# Designing a Binder for a Greasy Helical Surface with a Charged Rim

The target is an ankyrin repeat region domain-containing protein from Bruchini; the sequence shown may be only one domain of it. The site is mostly helical and poses a mixed chemical problem. Phe128, Val131, Tyr132, Val135, Phe144, Leu145, Phe148, Phe149 and Phe152 offer a broad hydrophobic surface, while Lys124, Lys126, Arg142 and Lys155 place positive charge around it. A binder must cover the first group without burying unpaired charge, and answer the second with suitable partners.

Target sequence: MATFTPHTEKGRKELKETYFSAVNQGNLHLVTECLRRGQDPNSILDDSAALHIAAEKGDIGLGYILTADERTNVDIRMPSNRRTPLMLATQNERREFVQFLIKRGADSNCSAHNGYTALHIAVKIKCFGIVYDLVNSGANVRLFLTSFFQVFLTKIFS

The starting binder was an 85-residue minibinder. Its helix 1 and helix 3 supplied nearly all the contacts: helix 1 ran from Leu9 near target Phe152 to Arg26 near target Tyr132, and helix 3 lay against the target's C-terminal helices.

Starting binder sequence: MDREEIKDLLEPFIIVADVLIEREERKRKPNPVIIRRLELLKKAMKKLADDDESDIKEIIKKIIKAGKKLQELLDEIEEEKKKEE

This is the structural model for those sequences.
Amino acid sequence: MATFTPHTEKGRKELKETYFSAVNQGNLHLVTECLRRGQDPNSILDDSAALHIAAEKGDIGLGYILTADERTNVDIRMPSNRRTPLMLATQNERREFVQFLIKRGADSNCSAHNGYTALHIAVKIKCFGIVYDLVNSGANVRLFLTSFFQVFLTKIFS
Amino acid sequence: MDREEIKDLLEPFIIVADVLIEREERKRKPNPVIIRRLELLKKAMKKLADDDESDIKEIIKKIIKAGKKLQELLDEIEEEKKKEE
Repeated sequence: MATFTPHTEKGRKELKETYFSAVNQGNLHLVTECLRRGQDPNSILDDSAALHIAAEKGDIGLGYILTADERTNVDIRMPSNRRTPLMLATQNERREFVQFLIKRGADSNCSAHNGYTALHIAVKIKCFGIVYDLVNSGANVRLFLTSFFQVFLTKIFS
Repeated sequence: MDREEIKDLLEPFIIVADVLIEREERKRKPNPVIIRRLELLKKAMKKLADDDESDIKEIIKKIIKAGKKLQELLDEIEEEKKKEE
């Protein structure tokens, strides 16, 4: 236990820096090693957790390694805007990563700071395949349609 | 509100209708009544999106009616899904 986890603040900081360097490089072996040494997979650096970075890039291998760690919050939110990995994968049209996250139990109904869910993002960018995947995973289609209908009514009567 | 804004507001509904049609078609026991109703609603929404001749107020009334019909159809689809469980 002590030999795997740094016991000083300096050591923990260095492990985190190594971890995020490895995440950004796609160095799956080093990411795995950092997690084994006790690195918290839910750590945030520059507004992102590792799973956000994997989702943005569509890096399935990194996604697999991160979500295999039981501590990983699949729905971890970016501090600035509360976006989840599912929203980032959707925005960047990473359909395979969207499907991967759904299989790992991602909540397709999480909303960002602006109230948008992954389904709102998918429809806005007109990505039919991701819309299909989200609807099949239980995204709230009724609520989504109601929100668009309310925007429509507001424009008409404003 | 201009006609381009109407097209932009209707497109999300059309996309969702298309997705629901594909999902129903891929079911073990597709319900052809649900598929036909979704297709008719999609066609009506496309017609409204492309309508350059009608009065805007009449288009708006039809959009409200179509939106209500889609929500009712979603309720029926959800009820049928529960029966299959």

The structures and the effects on binding were all computed, the latter from a model's own score of the interface; nothing was measured.

## 1. Val16→Tyr / Arg26→Leu / Ile63→Tyr

This mutant joined two substitutions in helix 1 with one in helix 3, and together they were expected to hurt binding badly, so the starting design remained the current lead. In it, Val16 touched target Phe144 and Leu145, Arg26 lay on Tyr132, and Ile63 met Phe152. The model could not place the mutant reliably, so its new contacts are unknown. Bulky, partly polar tyrosines may have fitted poorly where small aliphatic side chains had been, but the three effects cannot be separated.

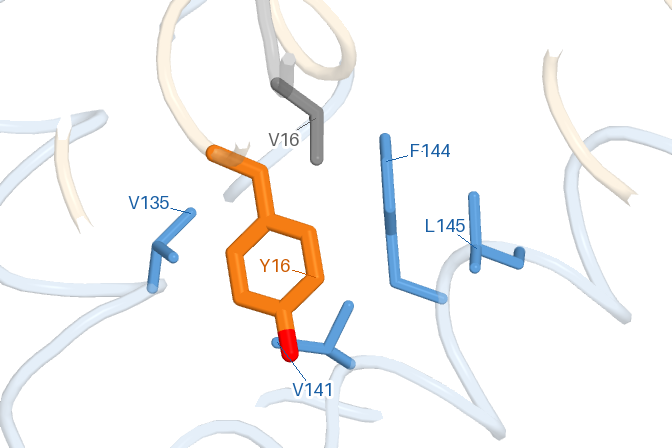
Val16→Tyr, with the old side chain in gray, the new one in orange, and target residues Val135, Val141, Phe144 and Leu145 in blue. Only one of the repeated predictions is pictured each time, with dashes for its possible hydrogen bonds; only those that persist from model to model count as bonds in the text.

## 2. Phe13→Glu

With this single substitution in helix 1, the modelled interface deteriorated severely, and the lead was unchanged. Phe13 had been buried against target Leu145, Phe148 and Phe149. No trustworthy placement was obtained for Glu13. The likely reason is that a negatively charged side chain is costly to bury among hydrophobic residues that cannot pair with it.

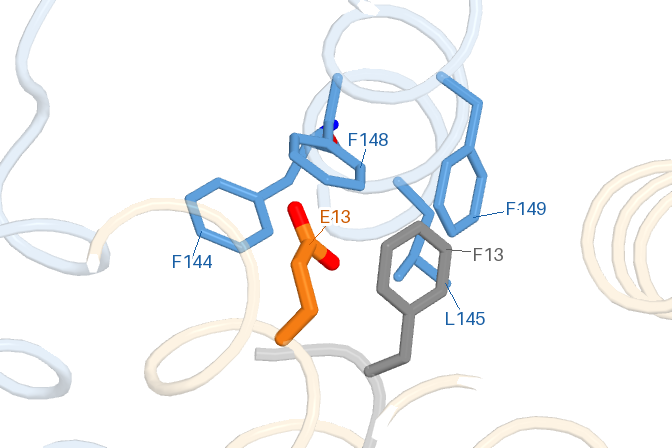
Phe13→Glu, shown with target residues Phe144, Leu145, Phe148 and Phe149.

## 3. Glu11→Leu

Replacing Glu11 in helix 1 was expected to hurt, though less drastically, and the substitution was dropped. Glu11 had formed a salt bridge with target Lys126 and rested against its side chain. Leucine cannot make that charge pair, which probably accounts for the loss, although the mutant's own pose was too uncertain to read.

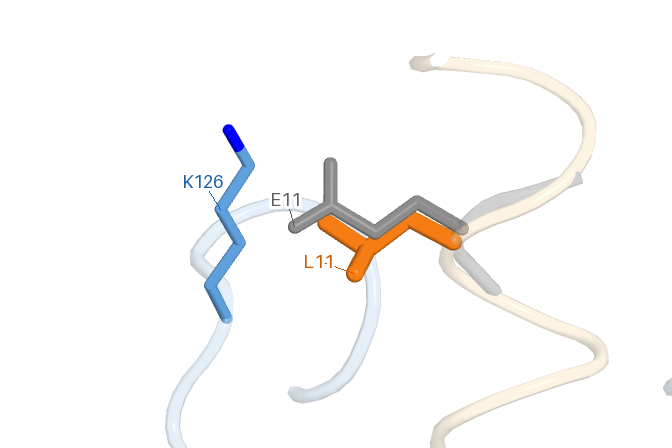
Glu11→Leu, shown with target residue Lys126.

## 4. Glu22→Pro

The modelled interface deteriorated with this helix 1 substitution, and the lead stood. Glu22 had lain against target Phe128 and Tyr132, and the model gave no dependable position for Pro22. Proline commonly breaks or kinks a helix when placed within one, so the damage may have come from the backbone rather than from the missing glutamate side chain.

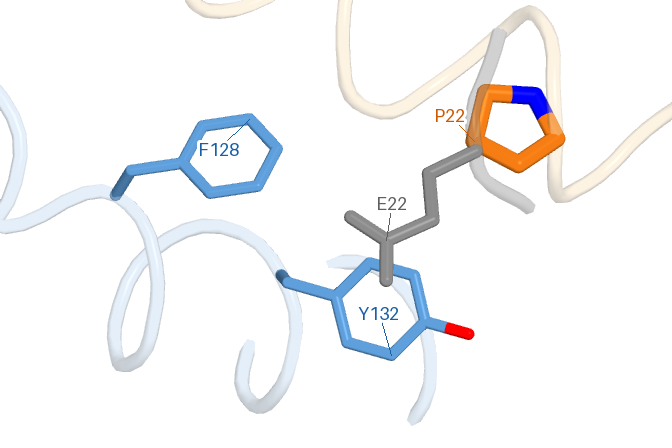
Glu22→Pro, shown with target residues Phe128 and Tyr132.

## 5. Glu22→Ala

At the same position, alanine left the prediction essentially unchanged, and the lead was kept. The shorter side chain still touched target Tyr132 but no longer reached Phe128. Alanine is comfortable in a helix, which suggests that a sound helix mattered more here than the glutamate's charge or its contact with Phe128.

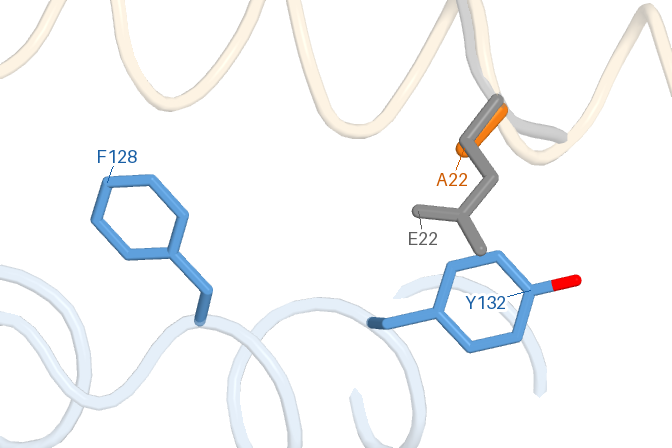
Glu22→Ala, shown with target residues Phe128 and Tyr132.

## 6. Leu9→Ile / Val16→Thr / Leu74→Tyr

These three substitutions, two in helix 1 and one in helix 3, produced no clear net change, and none was carried forward. Ile9 kept the contact with target Phe152. Thr16 held on to Leu145 but lost Phe144. Tyr74 stayed against Val141 and exchanged Leu145 for Arg142. Elsewhere, the binder's Lys68 gained Phe149, Gln71 gained Leu145, and Asp75 packed against Arg142. Gains and losses may simply have offset one another; the individual effects remain unknown.

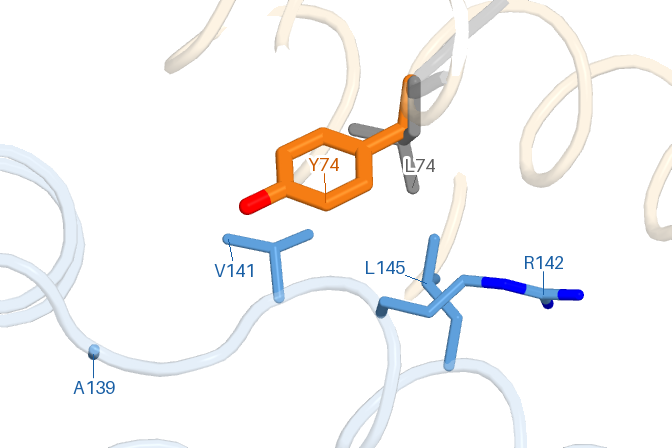
Leu74→Tyr, shown with target residues Ala139, Val141, Arg142 and Leu145.

## 7. Pro12→Lys

This helix 1 substitution was expected to help greatly, and the mutant became the current lead. Pro12 had touched target Val123 and Phe148; Lys12 kept both and added Lys124 and Lys126. Binder Asp8 also gained a salt bridge with Lys126. There were costs: Glu11 lost its packing against Lys126, Phe13 lost Phe149, and Val16 lost Phe144. Since lysine sits next to two target lysines, charge is an unlikely source of the gain. A better guess is that removing proline suited the helix and allowed a longer side chain to reach out.

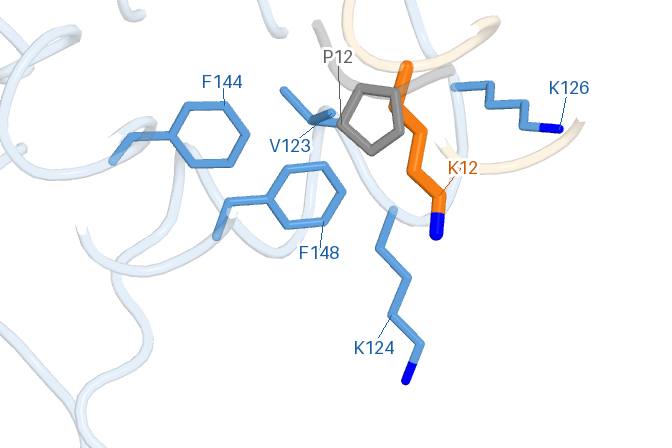
Pro12→Lys, shown with target residues Val123, Lys124, Lys126, Phe144 and Phe148.

## 8. Lys12→Gln / Ile15→Val / Val16→Leu

Made together in helix 1, these substitutions improved the modelled interface again, and all three were carried forward. Gln12 kept its contacts with target Val123, Lys124 and Lys126 but gave up Phe148. Val15 retained Lys126 and lost Val131. Val16 had only grazed Val123, Val141 and Phe144, whereas Leu16 sat firmly against Val141, Phe144 and Leu145. Met1, Glu11 and Phe13 gained contacts with Lys155, Lys126 and Phe149 respectively, while Ile64 lost Phe149. Leucine's larger hydrophobic surface may have contributed, as may the removal of lysine's charge beside two target lysines, but no single substitution can be credited.

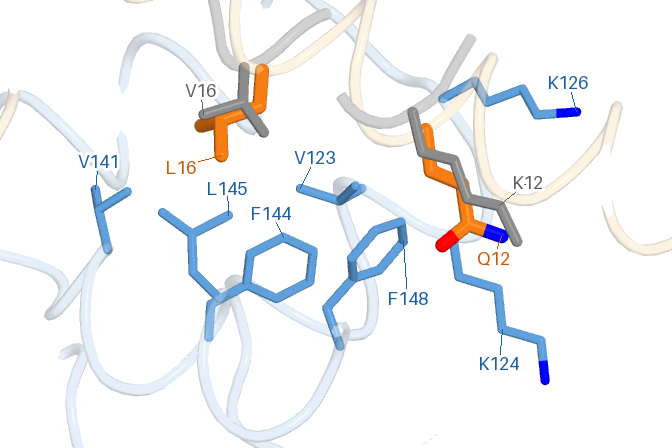
Lys12→Gln and Val16→Leu, shown with target residues Val123, Lys124, Lys126, Val141, Phe144, Leu145 and Phe148.

## 9. Val15→Phe

Despite adding hydrophobic surface in helix 1, this substitution was expected to hurt severely, and Val15 was retained. Val15 had touched only target Lys126; Phe15 reached Lys126, Cys127, Phe128 and Val131. Meanwhile, Glu11 and Gln12 lost their packing against Lys126, and Phe13 lost Phe149. The large ring may have gained its own contacts by disturbing those of its neighbours.

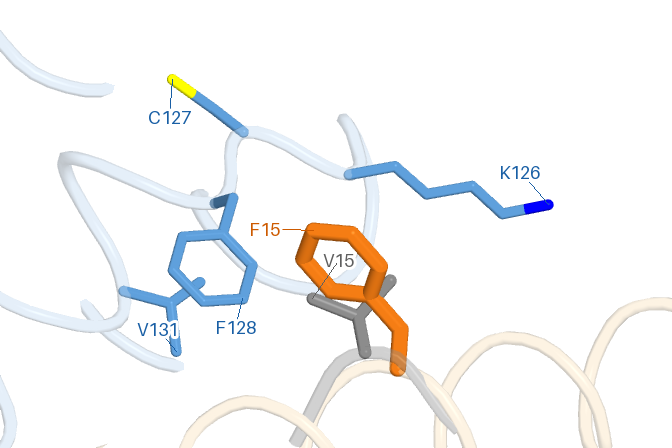
Val15→Phe, shown with target residues Lys126, Cys127, Phe128 and Val131.

## 10. Met1→Arg / Val19→Arg / Glu22→Asp

The modelled interface deteriorated sharply when these three substitutions were combined, one in the N-terminal loop and two in helix 1. The lead did not change. Met1 had covered target Phe152 and Lys155; Val19 had nestled among Phe128, Val131, Tyr132 and Val135; Glu22 had touched Phe128 and Tyr132. None of the new side chains was placed with confidence. Putting arginine's charge into Val19's hydrophobic setting is a plausible cause, but the combination does not prove it.

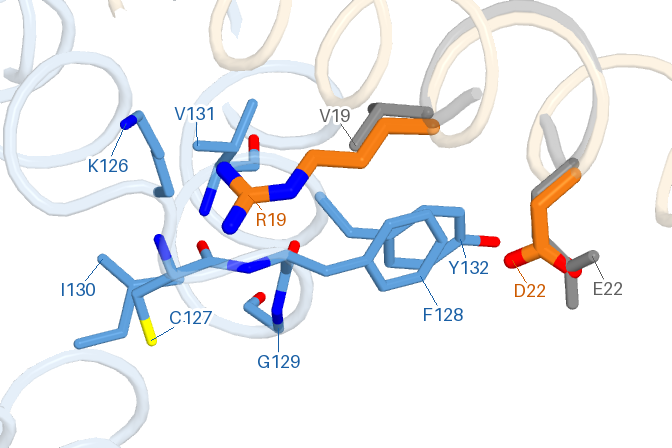
Val19→Arg and Glu22→Asp, laid onto the earlier design's pose, with target residues Lys126, Cys127, Phe128, Gly129, Ile130, Val131 and Tyr132.

## 11. Glu11→Lys

Reversing the charge at position 11 was expected to hurt, and Glu11 stayed in the lead. Lys11 still lay against target Lys126, but the salt bridge was gone. Two positive side chains now faced each other where opposite charges had paired, which probably explains the poorer prediction. Contact alone did not make up for mismatched charge.

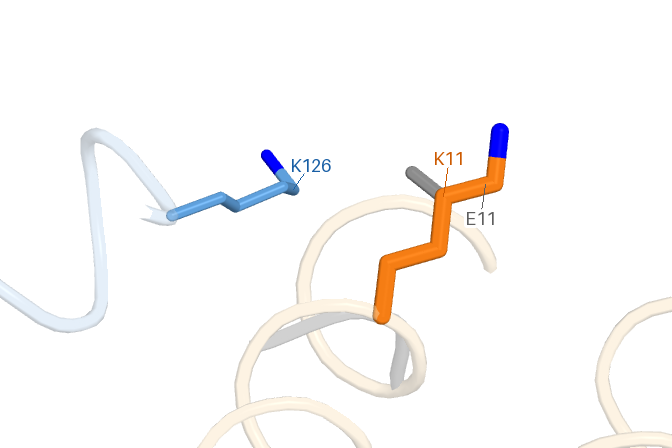
Glu11→Lys, shown with target residue Lys126.

## 12. Arg23→Gly

Removing this helix 1 side chain was predicted to be very damaging, so Arg23 was kept. The arginine had packed against target Val135 and Asn136; Gly23 made only a marginal contact with Tyr132. Gln12 also lost its packing against Lys126. Glycine offers no side chain and tends to loosen a helix, and either effect could have contributed.

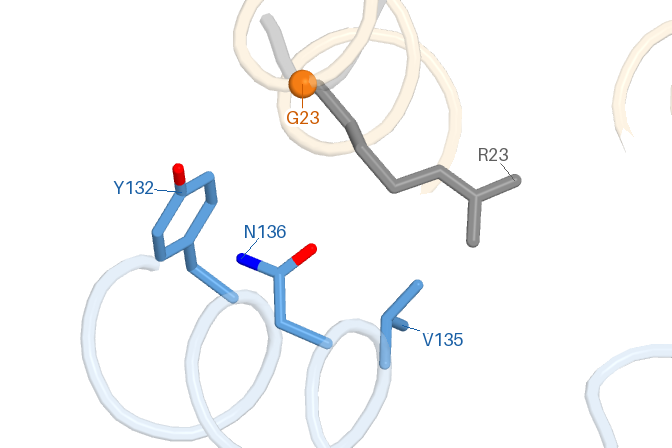
Arg23→Gly, shown with target residues Tyr132, Val135 and Asn136.

## 13. Gln71→Phe

In helix 3, this substitution was expected to help, and Phe71 joined the current lead. Gln71 had made only slight contact with target Leu145 and Thr146. Phe71 packed against both, and also against Arg142 and Phe149. Further gains appeared around it: Met45 reached Phe149, Lys61 reached Ile156, and Glu78 formed a salt bridge with Arg142. Leu16 and Leu74 each lost Val141. The aromatic ring probably suited this largely hydrophobic patch better than a polar amide did.

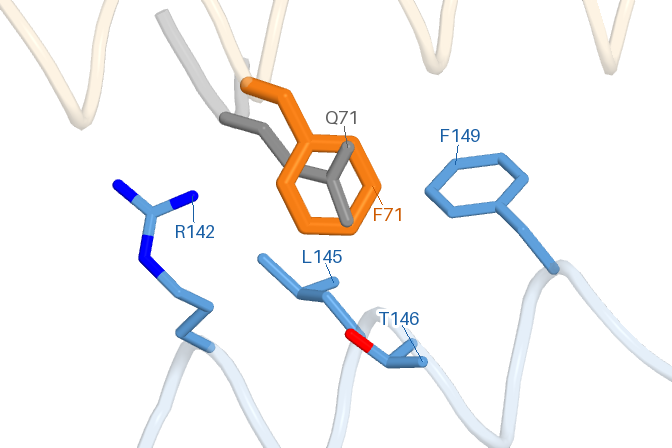
Gln71→Phe, shown with target residues Arg142, Leu145, Thr146 and Phe149.

## 14. Ile6→Leu / Leu9→Phe / Val19→Ala

The prediction hardly moved with these three helix 1 substitutions, and the lead was left as it was. Leu6 made firmer contact with target Phe152, and Phe9 added Phe149 to Phe148 and Phe152. Ala19 kept Val131 and Tyr132 but lost Phe128 and Val135. Gln12, Val15 and Leu16 gained Phe148, Val131 and Val141, while Phe13, Met45 and Lys61 lost Leu145, Phe149 and Ile156. New hydrophobic contacts may have balanced those given up, though the separate contributions are hidden.

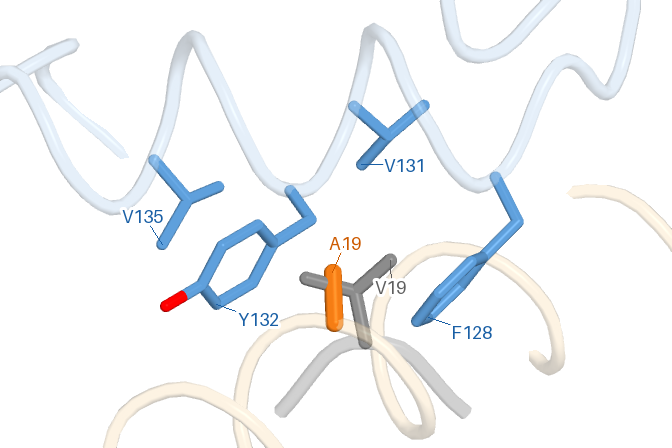
Val19→Ala, shown with target residues Phe128, Val131, Tyr132 and Val135.

## 15. Arg23→Tyr

Tyrosine at this helix 1 position gave no clear change, and Arg23 was retained. Arg23 had touched target Val135 in the current lead; Tyr23 touched Val135, Tyr132 and Asn136. The extra contacts brought no predicted gain. Either side chain can cover this part of the surface, which may be why the two scored alike.

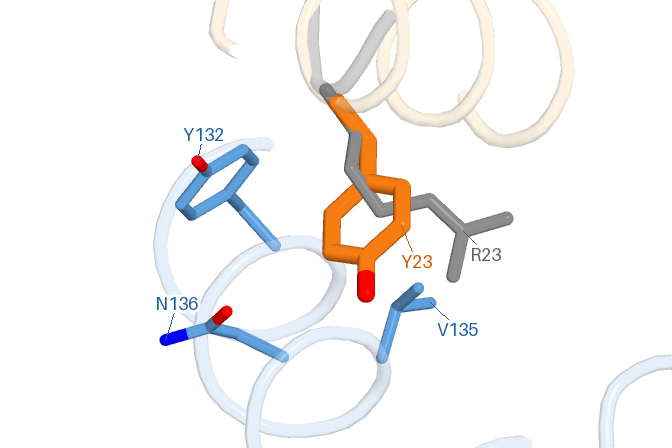
Arg23→Tyr, shown with target residues Tyr132, Val135 and Asn136.

## 16. Asp75→Glu

Lengthening this acidic side chain in helix 3 was expected to hurt severely, and Asp75 was kept. The contacts do not explain why. Glu75 preserved the salt bridge with target Arg142 and also packed against it. Leu16 regained Val141, and Leu74 gained Val141 and Leu145; the only listed loss was Arg26's contact with Tyr132.

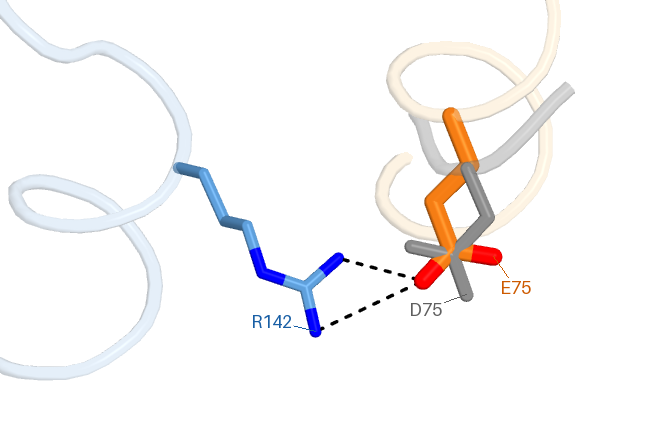
Asp75→Glu, shown with target residue Arg142.

## The final design

The best design overall was the lead established by Gln71→Phe. It differed from the start by Pro12→Gln, Ile15→Val, Val16→Leu and Gln71→Phe. Its interface was modelled with confidence, and its predicted binding was far better than the start's.

Final binder sequence: MDREEIKDLLEQFIVLADVLIEREERKRKPNPVIIRRLELLKKAMKKLADDDESDIKEIIKKIIKAGKKLFELLDEIEEEKKKEE

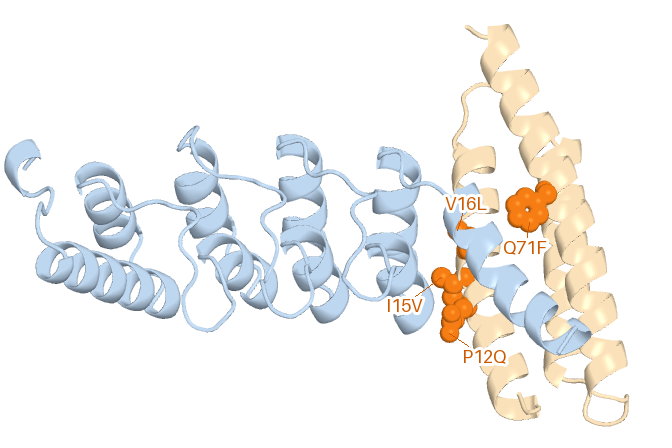
The whole final complex, with the target in pale blue, the binder in pale orange, and side chains that differ from the start as orange spheres.

## What this target wants from a binder

The predictions favor a hydrophobic core flanked by well-matched charge. Phe13 belongs against Leu145, Phe148 and Phe149, where glutamate was strongly disfavored. Phe71 extends that core on helix 3. Leu16 fits the same picture, but its benefit was seen only alongside other substitutions. Val19 faces a hydrophobic pocket; alanine appeared tolerable there and arginine suspect, both in combinations.

At the rim, position 11 favors an acid opposite Lys126, since both leucine and lysine were predicted to be worse. Asp75 pairs with Arg142, and even glutamate was disfavored there, for reasons the contacts leave open. Position 12 favors a longer, helix-compatible side chain over proline; whether glutamine itself beats lysine was not isolated.

Size and backbone matter too. Position 15 favored valine over phenylalanine, despite phenylalanine's additional contacts. Position 23 needs a side chain with reach, with arginine and tyrosine about equal and glycine much worse. Position 22 tolerates alanine but not proline. The predictions therefore advise against buried charge, like charges facing the target's lysines, helix-disrupting residues in helix 1, and the assumption that more contacts always mean a better interface.